Biochemist: The target is a DUF6968 domain-containing protein.

Target sequence: MGESLQLGSIIATRKLTFTHADASVEAVTLMIGVPVSDGADDWICPYLVKAESFQKFFRMTGVDSMQALIHTVSVLQDELSALARKHVGTFQYLDGEDLMLANPLRRSD

Starting nanobody, numbered sequentially along the chain: QVQLVESGGGLVQAEGSLRLSCLVSGDNFVLSAMGWYRQAPGKQREFVARIYFRGTTKYADSVRGRFTISKDNSKKTLYLQMGSLQPEDTAVYYCRLVGSGDYWGQGTQVTVSS

The predicted pose of the binder on its target:
């Protein structure tokens, strides 16, 4: 589907693993694309979570490129948590379950 | 899949009010940016109002102060409250959603008589 692959230039990438309920493990790539104007004084920041068995593409928006990017970063941890519940498993980063995507202002560990 | 259905258009006298609705199915309504656009006969479609993920709003200068965009996440419905309507506001009004894709509704006619 063309919509799920419309990232444009990639500005950030993170590699994760996803462990399924049956203990199988697959690689996951989280990518953020460059914010772009949609021609109506709006800015769109795309992101993609891609695994072999699932993927999630979405576009966050903002009044400028900075806001679009901030919106994208601010939702990534919650979006990964939702994918983990949907696909019944857990994500890992650097062999741990702390994905280091939490909002810095509210992170306590 | 993703569907946007506008309603609430109609004929109204100048200085009157209307409330447009846009019911959304098939996408993440909470995260999506949504907006209203309009197109008068013989003119290009123009931006009217937008509401973003965290509730920030933006309006075209021609409608600022008269129109209010809002959304109800529980009803997955976007609204446009239009007040102090003028004949120049006559147009087909379209709902737009940007999220998993870029989606448009079919439009609803608003006609303001003098």
């Amino acid at each position: 589907m063309g919509e799920s692959l419309q990232l444009g230039s990639i500005i950030a990438t993170r590699k994760l693993t996803f462990t399924h309920a049956d203990a199988s493990v697959e690689a996951v790539t989280l990518m953020i694309g460059v914010p772009v104007s949609d021609g109506a004084d709006d800015w769109i920041c795309p992101y993609l979570v891609k695994a072999e068995s699932f993927q999630k593409f979405f576009r966050m928006t903002g009044v400028d490129s900075m806001q679009a990017l901030i919106h994208t970063v601010s939702v990534l941890q919650d979006e990964l948590s939702a994918l983990a519940r949907k696909h019944v498993g857990t994500f890992q980063y650097l062999d741990g379950e702390d994905l280091m995507l939490a909002n810095p202002l509210r992170r306590s560990d | 899949q993703v569907q946007l259905v506008e309603s609430g258009g109609g004929l109204v006298q100048a200085e009157g009010s209307l409330r447009l609705s846009c019911l959304v199915s098939g996408d993440n309504f909470v995260l999506s940016a949504m907006g209203w656009y309009r197109q008068a006969p013989g003119k290009q479609r123009e931006f009217v109002a937008r509401i973003y993920f965290r509730g920030t709003t933006k309006y075209a200068d021609s409608v600022r102060g008269r129109f209010t965009i809002s959304k109800d996440n529980s009803k997955k419905t976007l609204y446009l409250q239009m007040g102090s309507l003028q004949p120049e506001d006559t147009a087909v009004y379209y709902c737009r959603l940007v999220g998993s894709g870029d989606y448009w509704g079919q439009g609803t006619q608003v006609t303001v008589s003098s």

All the structures and binding outcomes we discuss are computed predictions, and none comes from measurement.

What happens with R50A in the nanobody?

Structural biologist: R50, in CDR2, lies against the target's D42 and forms a salt bridge with it. Alanine is strongly disfavored by the calculation, and no reliable binding pose emerges. Losing the positive partner for that aspartate is the likely cause. The starting design remains our template, the best so far, on which each new design is built.

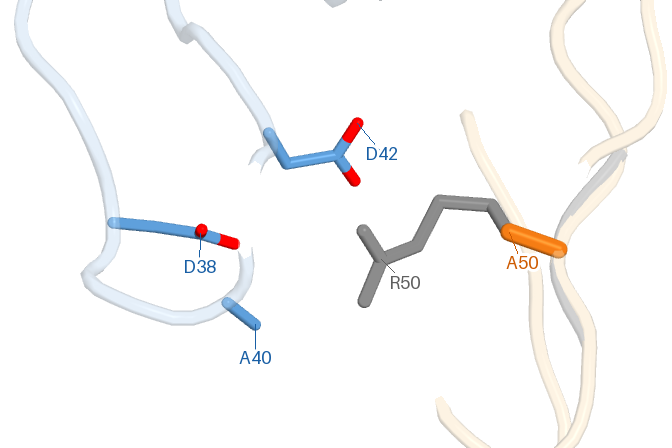
R50A is overlaid on the template's pose, with the old side chain gray, the new one orange and target residues D38, A40 and D42 blue. Only one of the repeated predictions is pictured each time, with dashes for its possible hydrogen bonds; the description keeps to bonds found in a majority of the models.

Biochemist: What about Y52W, in the same loop?

Structural biologist: Y52 hydrogen-bonds to the target's D42 and rests against D42, T61, G62 and V63. Tryptophan is computed to be about neutral, so the template stays. It keeps the hydrogen bond and the contacts from T61 to V63. Binder Y37 and R96 gain interactions with target D41, while binder G99 loses its backbone hydrogen bond with target R59, so gains and losses may cancel.

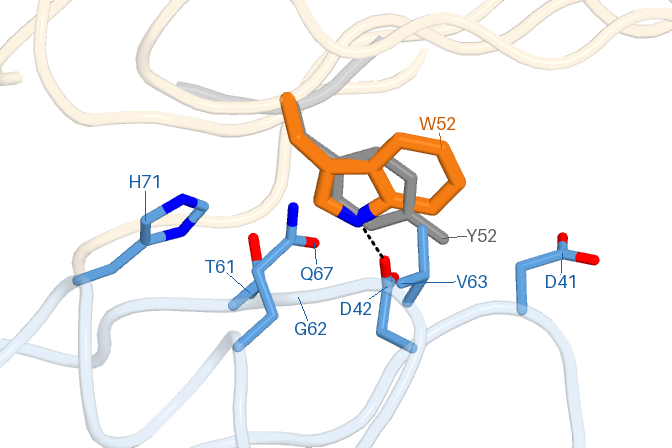
Y52W is shown with target residues D42, T61, G62 and V63.

Biochemist: How do F53G and S100R fare together?

Structural biologist: F53 in CDR2 sits against the target's M60, H71 and V75, while S100 in CDR3 only grazes F57, F58 and R59. The pair is computed to be highly unfavorable, with no dependable pose. Stripping the ring from a largely hydrophobic patch could be costly, as could placing arginine near target R59, but the effects can't be separated.

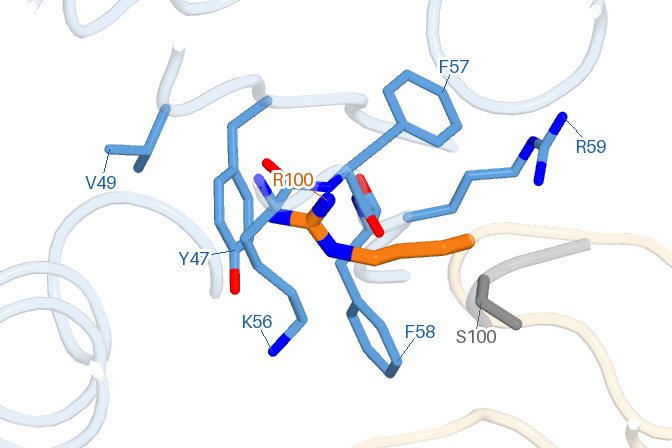
S100R is laid onto the template's pose near target F57, F58 and R59.

Biochemist: And R54G?

Structural biologist: R54 in CDR2 hydrogen-bonds to S74 on a target helix. The calculation is essentially indifferent to this edit, and the template keeps arginine. Glycine makes no lasting contact with the target, which suggests that the hydrogen bond contributes little.

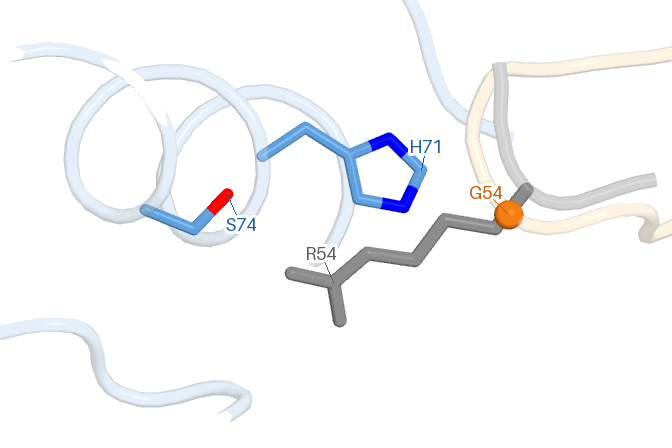
R54G appears beside target H71 and S74.

Biochemist: What if A33D is combined with Y52F?

Structural biologist: A33 in CDR1 touches the target's T61, and Y52 covers T61 to V63 while hydrogen-bonding to D42. This design is heavily disfavored by the calculation and cannot be placed with confidence. Aspartate may bury a charge where a methyl group fits, and phenylalanine lacks the hydrogen-bonding hydroxyl. Either or both could be responsible.

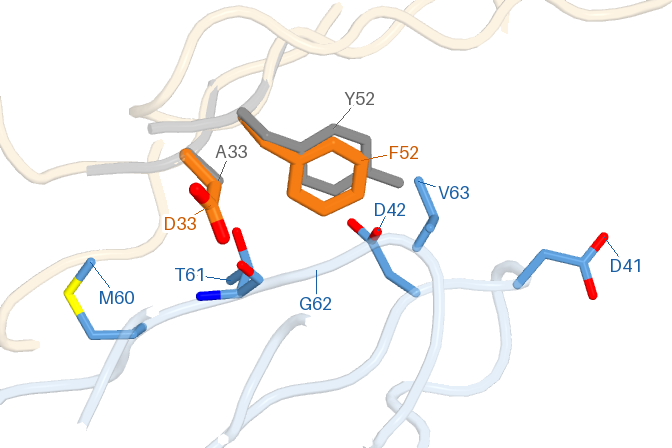
A33D and Y52F are superimposed on the template's pose by target D42, T61, G62 and V63.

Biochemist: What does L31I do?

Structural biologist: L31 in CDR1 nestles against the target's strand residues F58 and M60 and helix residue E79. Isoleucine is favored by the calculation, and this design becomes the template. It touches the same residues, and binder G101 gains a backbone hydrogen bond to target R59. The beta-branched side chain may fit the patch better or steady the loop.

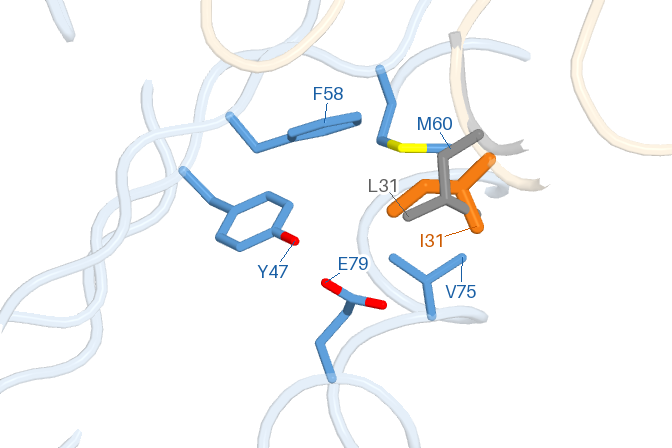
L31I is shown among target F58, M60, V75 and E79.

Biochemist: How about R50Y with D102E?

Structural biologist: R50 has its salt bridge to target D42, and D102 in CDR3 just brushes target R59. Together the edits are computed to be very unfavorable, leaving no trustworthy pose. Tyrosine, like alanine, cannot supply the positive charge, though D102E may share the blame.

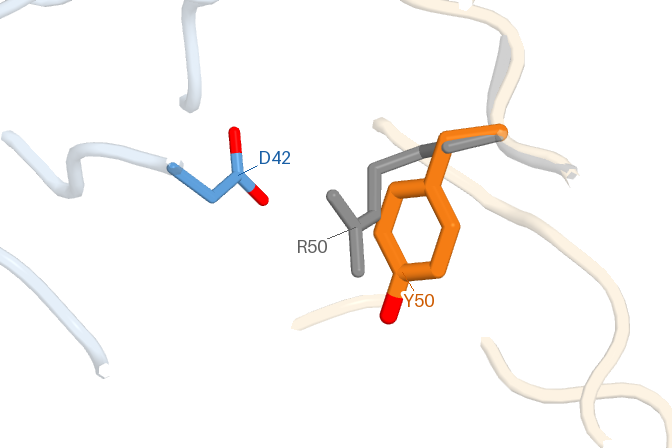
R50Y is overlaid on the template's pose next to target D42.

Biochemist: And D102E alone?

Structural biologist: Here only the aspartate that skims target R59 changes. The edit is disfavored by the calculation, though less than the pair. Glutamate makes faint contact with the target's M1 and G2. Binder G99 and G101 lose backbone hydrogen bonds to R59, although V98 gains one, so the longer side chain may disturb how CDR3 lies along the target strand.

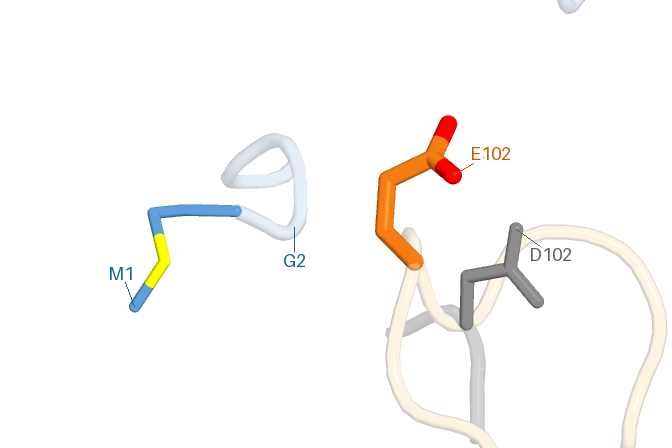
D102E is shown near target M1 and G2, with the old binder laid onto the new pose.

Biochemist: What comes of R54L plus S100D?

Structural biologist: In this template, R54 scarcely reaches target S74, and S100 leans on target F58. The combination is computed to be favorable, so both edits join I31 in the template. L54 now contacts the target's H71, and D100 its F57. Leucine may suit the helix surface, and aspartate may complement the nearby target K56 and R59, but neither can be credited alone.

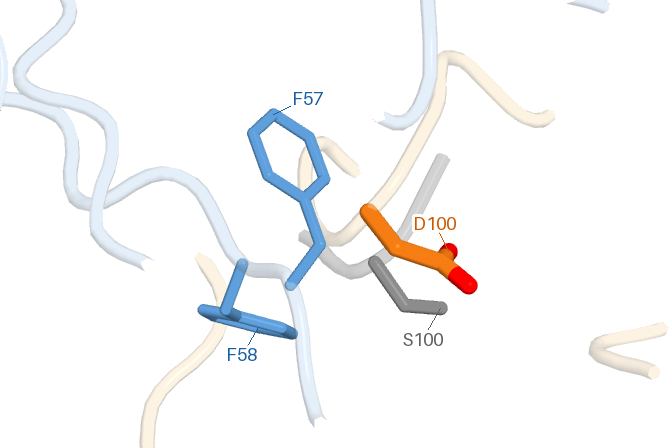
S100D is drawn with target F57 and F58.

Biochemist: What about I31D?

Structural biologist: I31 now lies against the target's F58, M60, V75 and E79. Aspartate is strongly disfavored by the calculation. It still reaches F58, M60 and V75, but brings its negative charge close to E79. Repulsion, along with the cost of taking a carboxylate out of water, probably accounts for the result.

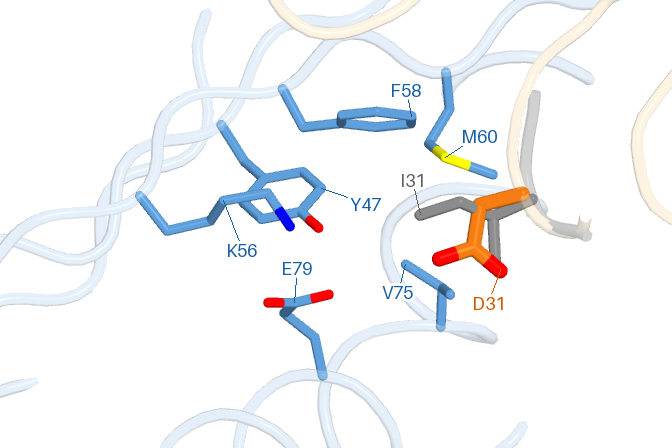
I31D is shown amid target F58, M60, V75 and E79.

Biochemist: And N28S, also in CDR1?

Structural biologist: N28 hydrogen-bonds to the target's K56 and touches F58. Serine is computed to be highly unfavorable. It holds no steady contact, and the pose shifts: binder I31 leaves target F58, M60 and E79, while binder V30 and S32 find new contacts. Asparagine seems to anchor the loop so that I31 stays seated.

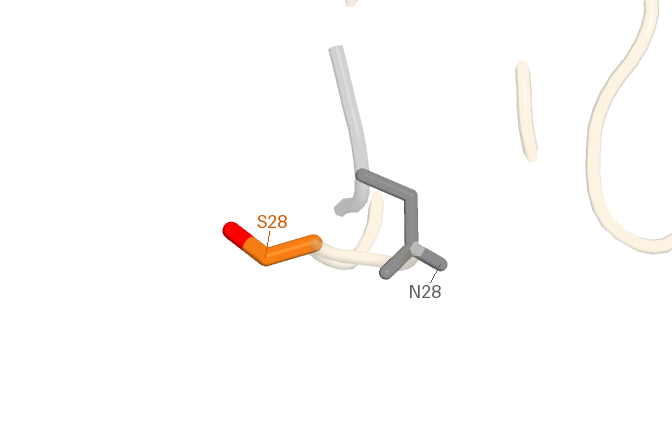
N28S is shown with the old binder laid onto the new pose and no target residue near enough to draw.

Biochemist: How does I31Y fare?

Structural biologist: The isoleucine occupies the patch formed by target F58, M60, V75 and E79. Tyrosine is disfavored by the calculation, so I31 stays. The ring touches the same residues, while binder D100 loses target F57 and binder V98 gains target T61. These contacts don't clearly explain the result, though the site may prefer a compact aliphatic group.

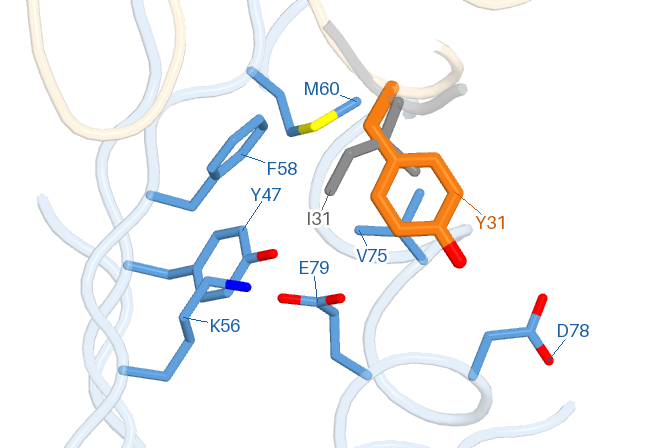
I31Y appears with target F58, M60, V75 and E79.

Biochemist: What happens with Y52L?

Structural biologist: Y52 still hydrogen-bonds to target D42 and contacts D42, T61, G62 and V63. Leucine is strongly favored by the calculation and enters the template. It keeps only T61 and G62. Binder K58 trades its hydrogen bond to the backbone of target D41 for packing against that residue, binder D100 gains target F58, and binder L54 loses target H71. A smaller side chain may let its neighbors settle better, but the contacts alone don't explain so large a gain.

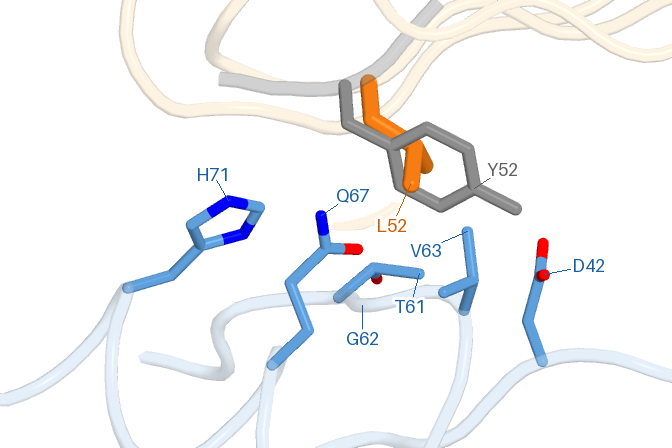
Y52L is shown beside target D42, T61, G62 and V63.

Biochemist: What about K58E in the binder?

Structural biologist: This CDR2 lysine now lies along the target's D41 and makes a salt bridge to it. The charge reversal is computed to be very unfavorable, and no convincing pose is found. Glutamate would face both D41 and D42, so attraction probably turns into repulsion.

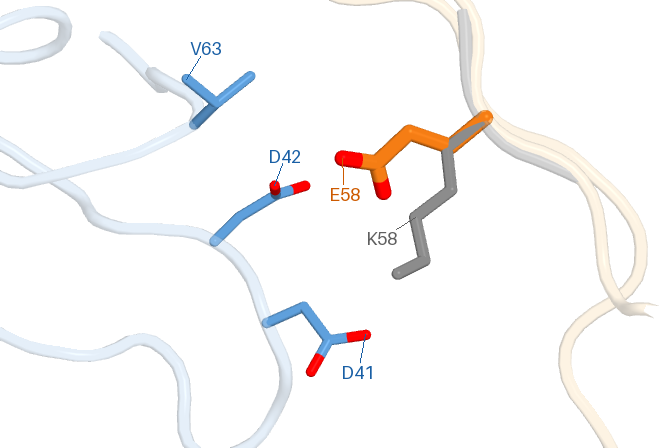
K58E is placed on the template's pose near target D41, D42 and V63.

Biochemist: And R50S together with L52M?

Structural biologist: R50 pairs with target D42, and L52 rests on target T61 and G62. The design is heavily disfavored by the calculation. Methionine keeps those contacts and adds the target's V63 and H71, but serine hardly reaches D42, and binder K58 loses its salt bridge to D41. The extra packing apparently cannot replace the charge pairs, although methionine's own effect is unknown.

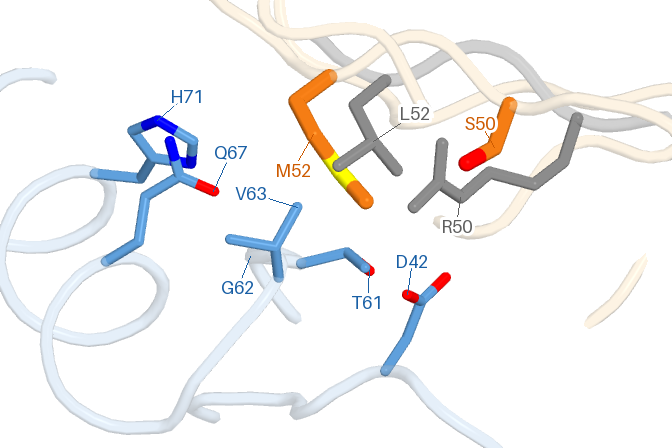
R50S and L52M are drawn with target D42, T61, G62, V63 and H71.

Biochemist: What do R50L and D100E give?

Structural biologist: They replace the arginine that bridges to target D42 and the aspartate that lies against target F57 and F58. The pair is computed to be highly unfavorable, without a reliable pose. That matches the other designs lacking R50 and points to the lost salt bridge, but D100E could contribute too.

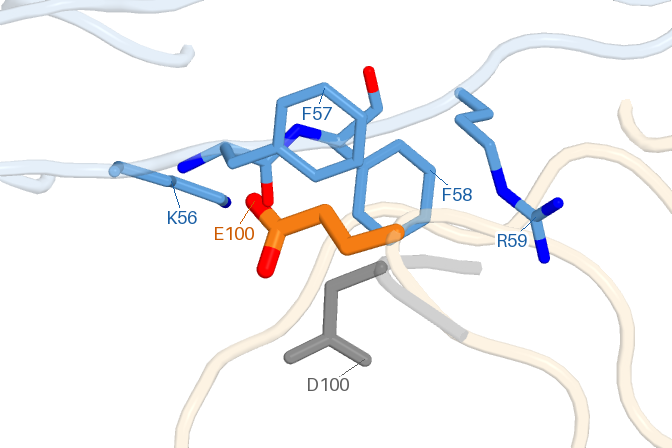
D100E is overlaid on the template's pose by target K56, F57, F58 and R59.

Biochemist: How about G99D?

Structural biologist: G99 in CDR3 hydrogen-bonds with the target's R59, including a backbone-to-backbone link. Aspartate is strongly disfavored by the calculation. It retains a backbone hydrogen bond to R59 and touches target F58, but the main-chain pairing disappears and binder D100 loses F58. Glycine probably allows a conformation or close approach that aspartate hinders.

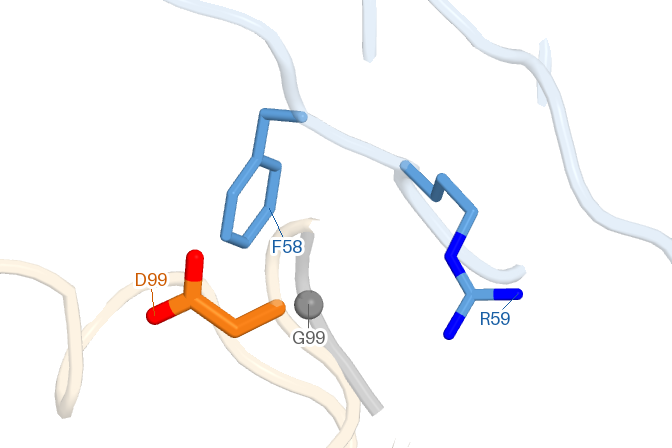
G99D is shown against target F58 and R59.

Biochemist: Which design comes out best overall?

Structural biologist: The template carrying L31I, Y52L, R54L and S100D. It is strongly favored by the calculation over the starting nanobody, and its interface is predicted with confidence.

Its sequence is: QVQLVESGGGLVQAEGSLRLSCLVSGDNFVISAMGWYRQAPGKQREFVARILFLGTTKYADSVRGRFTISKDNSKKTLYLQMGSLQPEDTAVYYCRLVGDGDYWGQGTQVTVSS

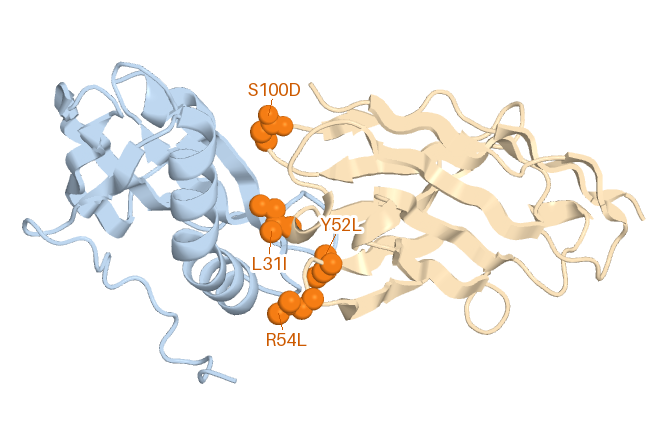
The whole final complex has the target in pale blue, the binder in pale orange and the side chains that differ from the start as orange spheres.

Biochemist: So what does this target want from a binder?

Structural biologist: The predictions favor positive charges facing the target's acidic loop, with binder R50 at D42 and binder K58 at D41. They favor hydrophobic side chains over target F58, M60 and V75: isoleucine at binder position 31 and probably phenylalanine at 53. Leucine at 52 suits target T61 and G62 better than tyrosine does, despite making fewer contacts.

Binder N28 appears to hold CDR1 in place through target K56 and F58. In CDR3, G99 and G101 offer backbone hydrogen bonds to target R59, and D102 forms a salt bridge with it. Binder position 54 looks tolerant, while L54 and D100 are supported only as a pair.

The predictions argue against removing the binder's R50, reversing the charge at 58, putting aspartate or tyrosine at 31, shortening N28 to serine, replacing G99 with aspartate or lengthening D102 to glutamate. Keeping A33 small and uncharged also looks prudent, though that evidence, like the case for F53, comes from a paired edit.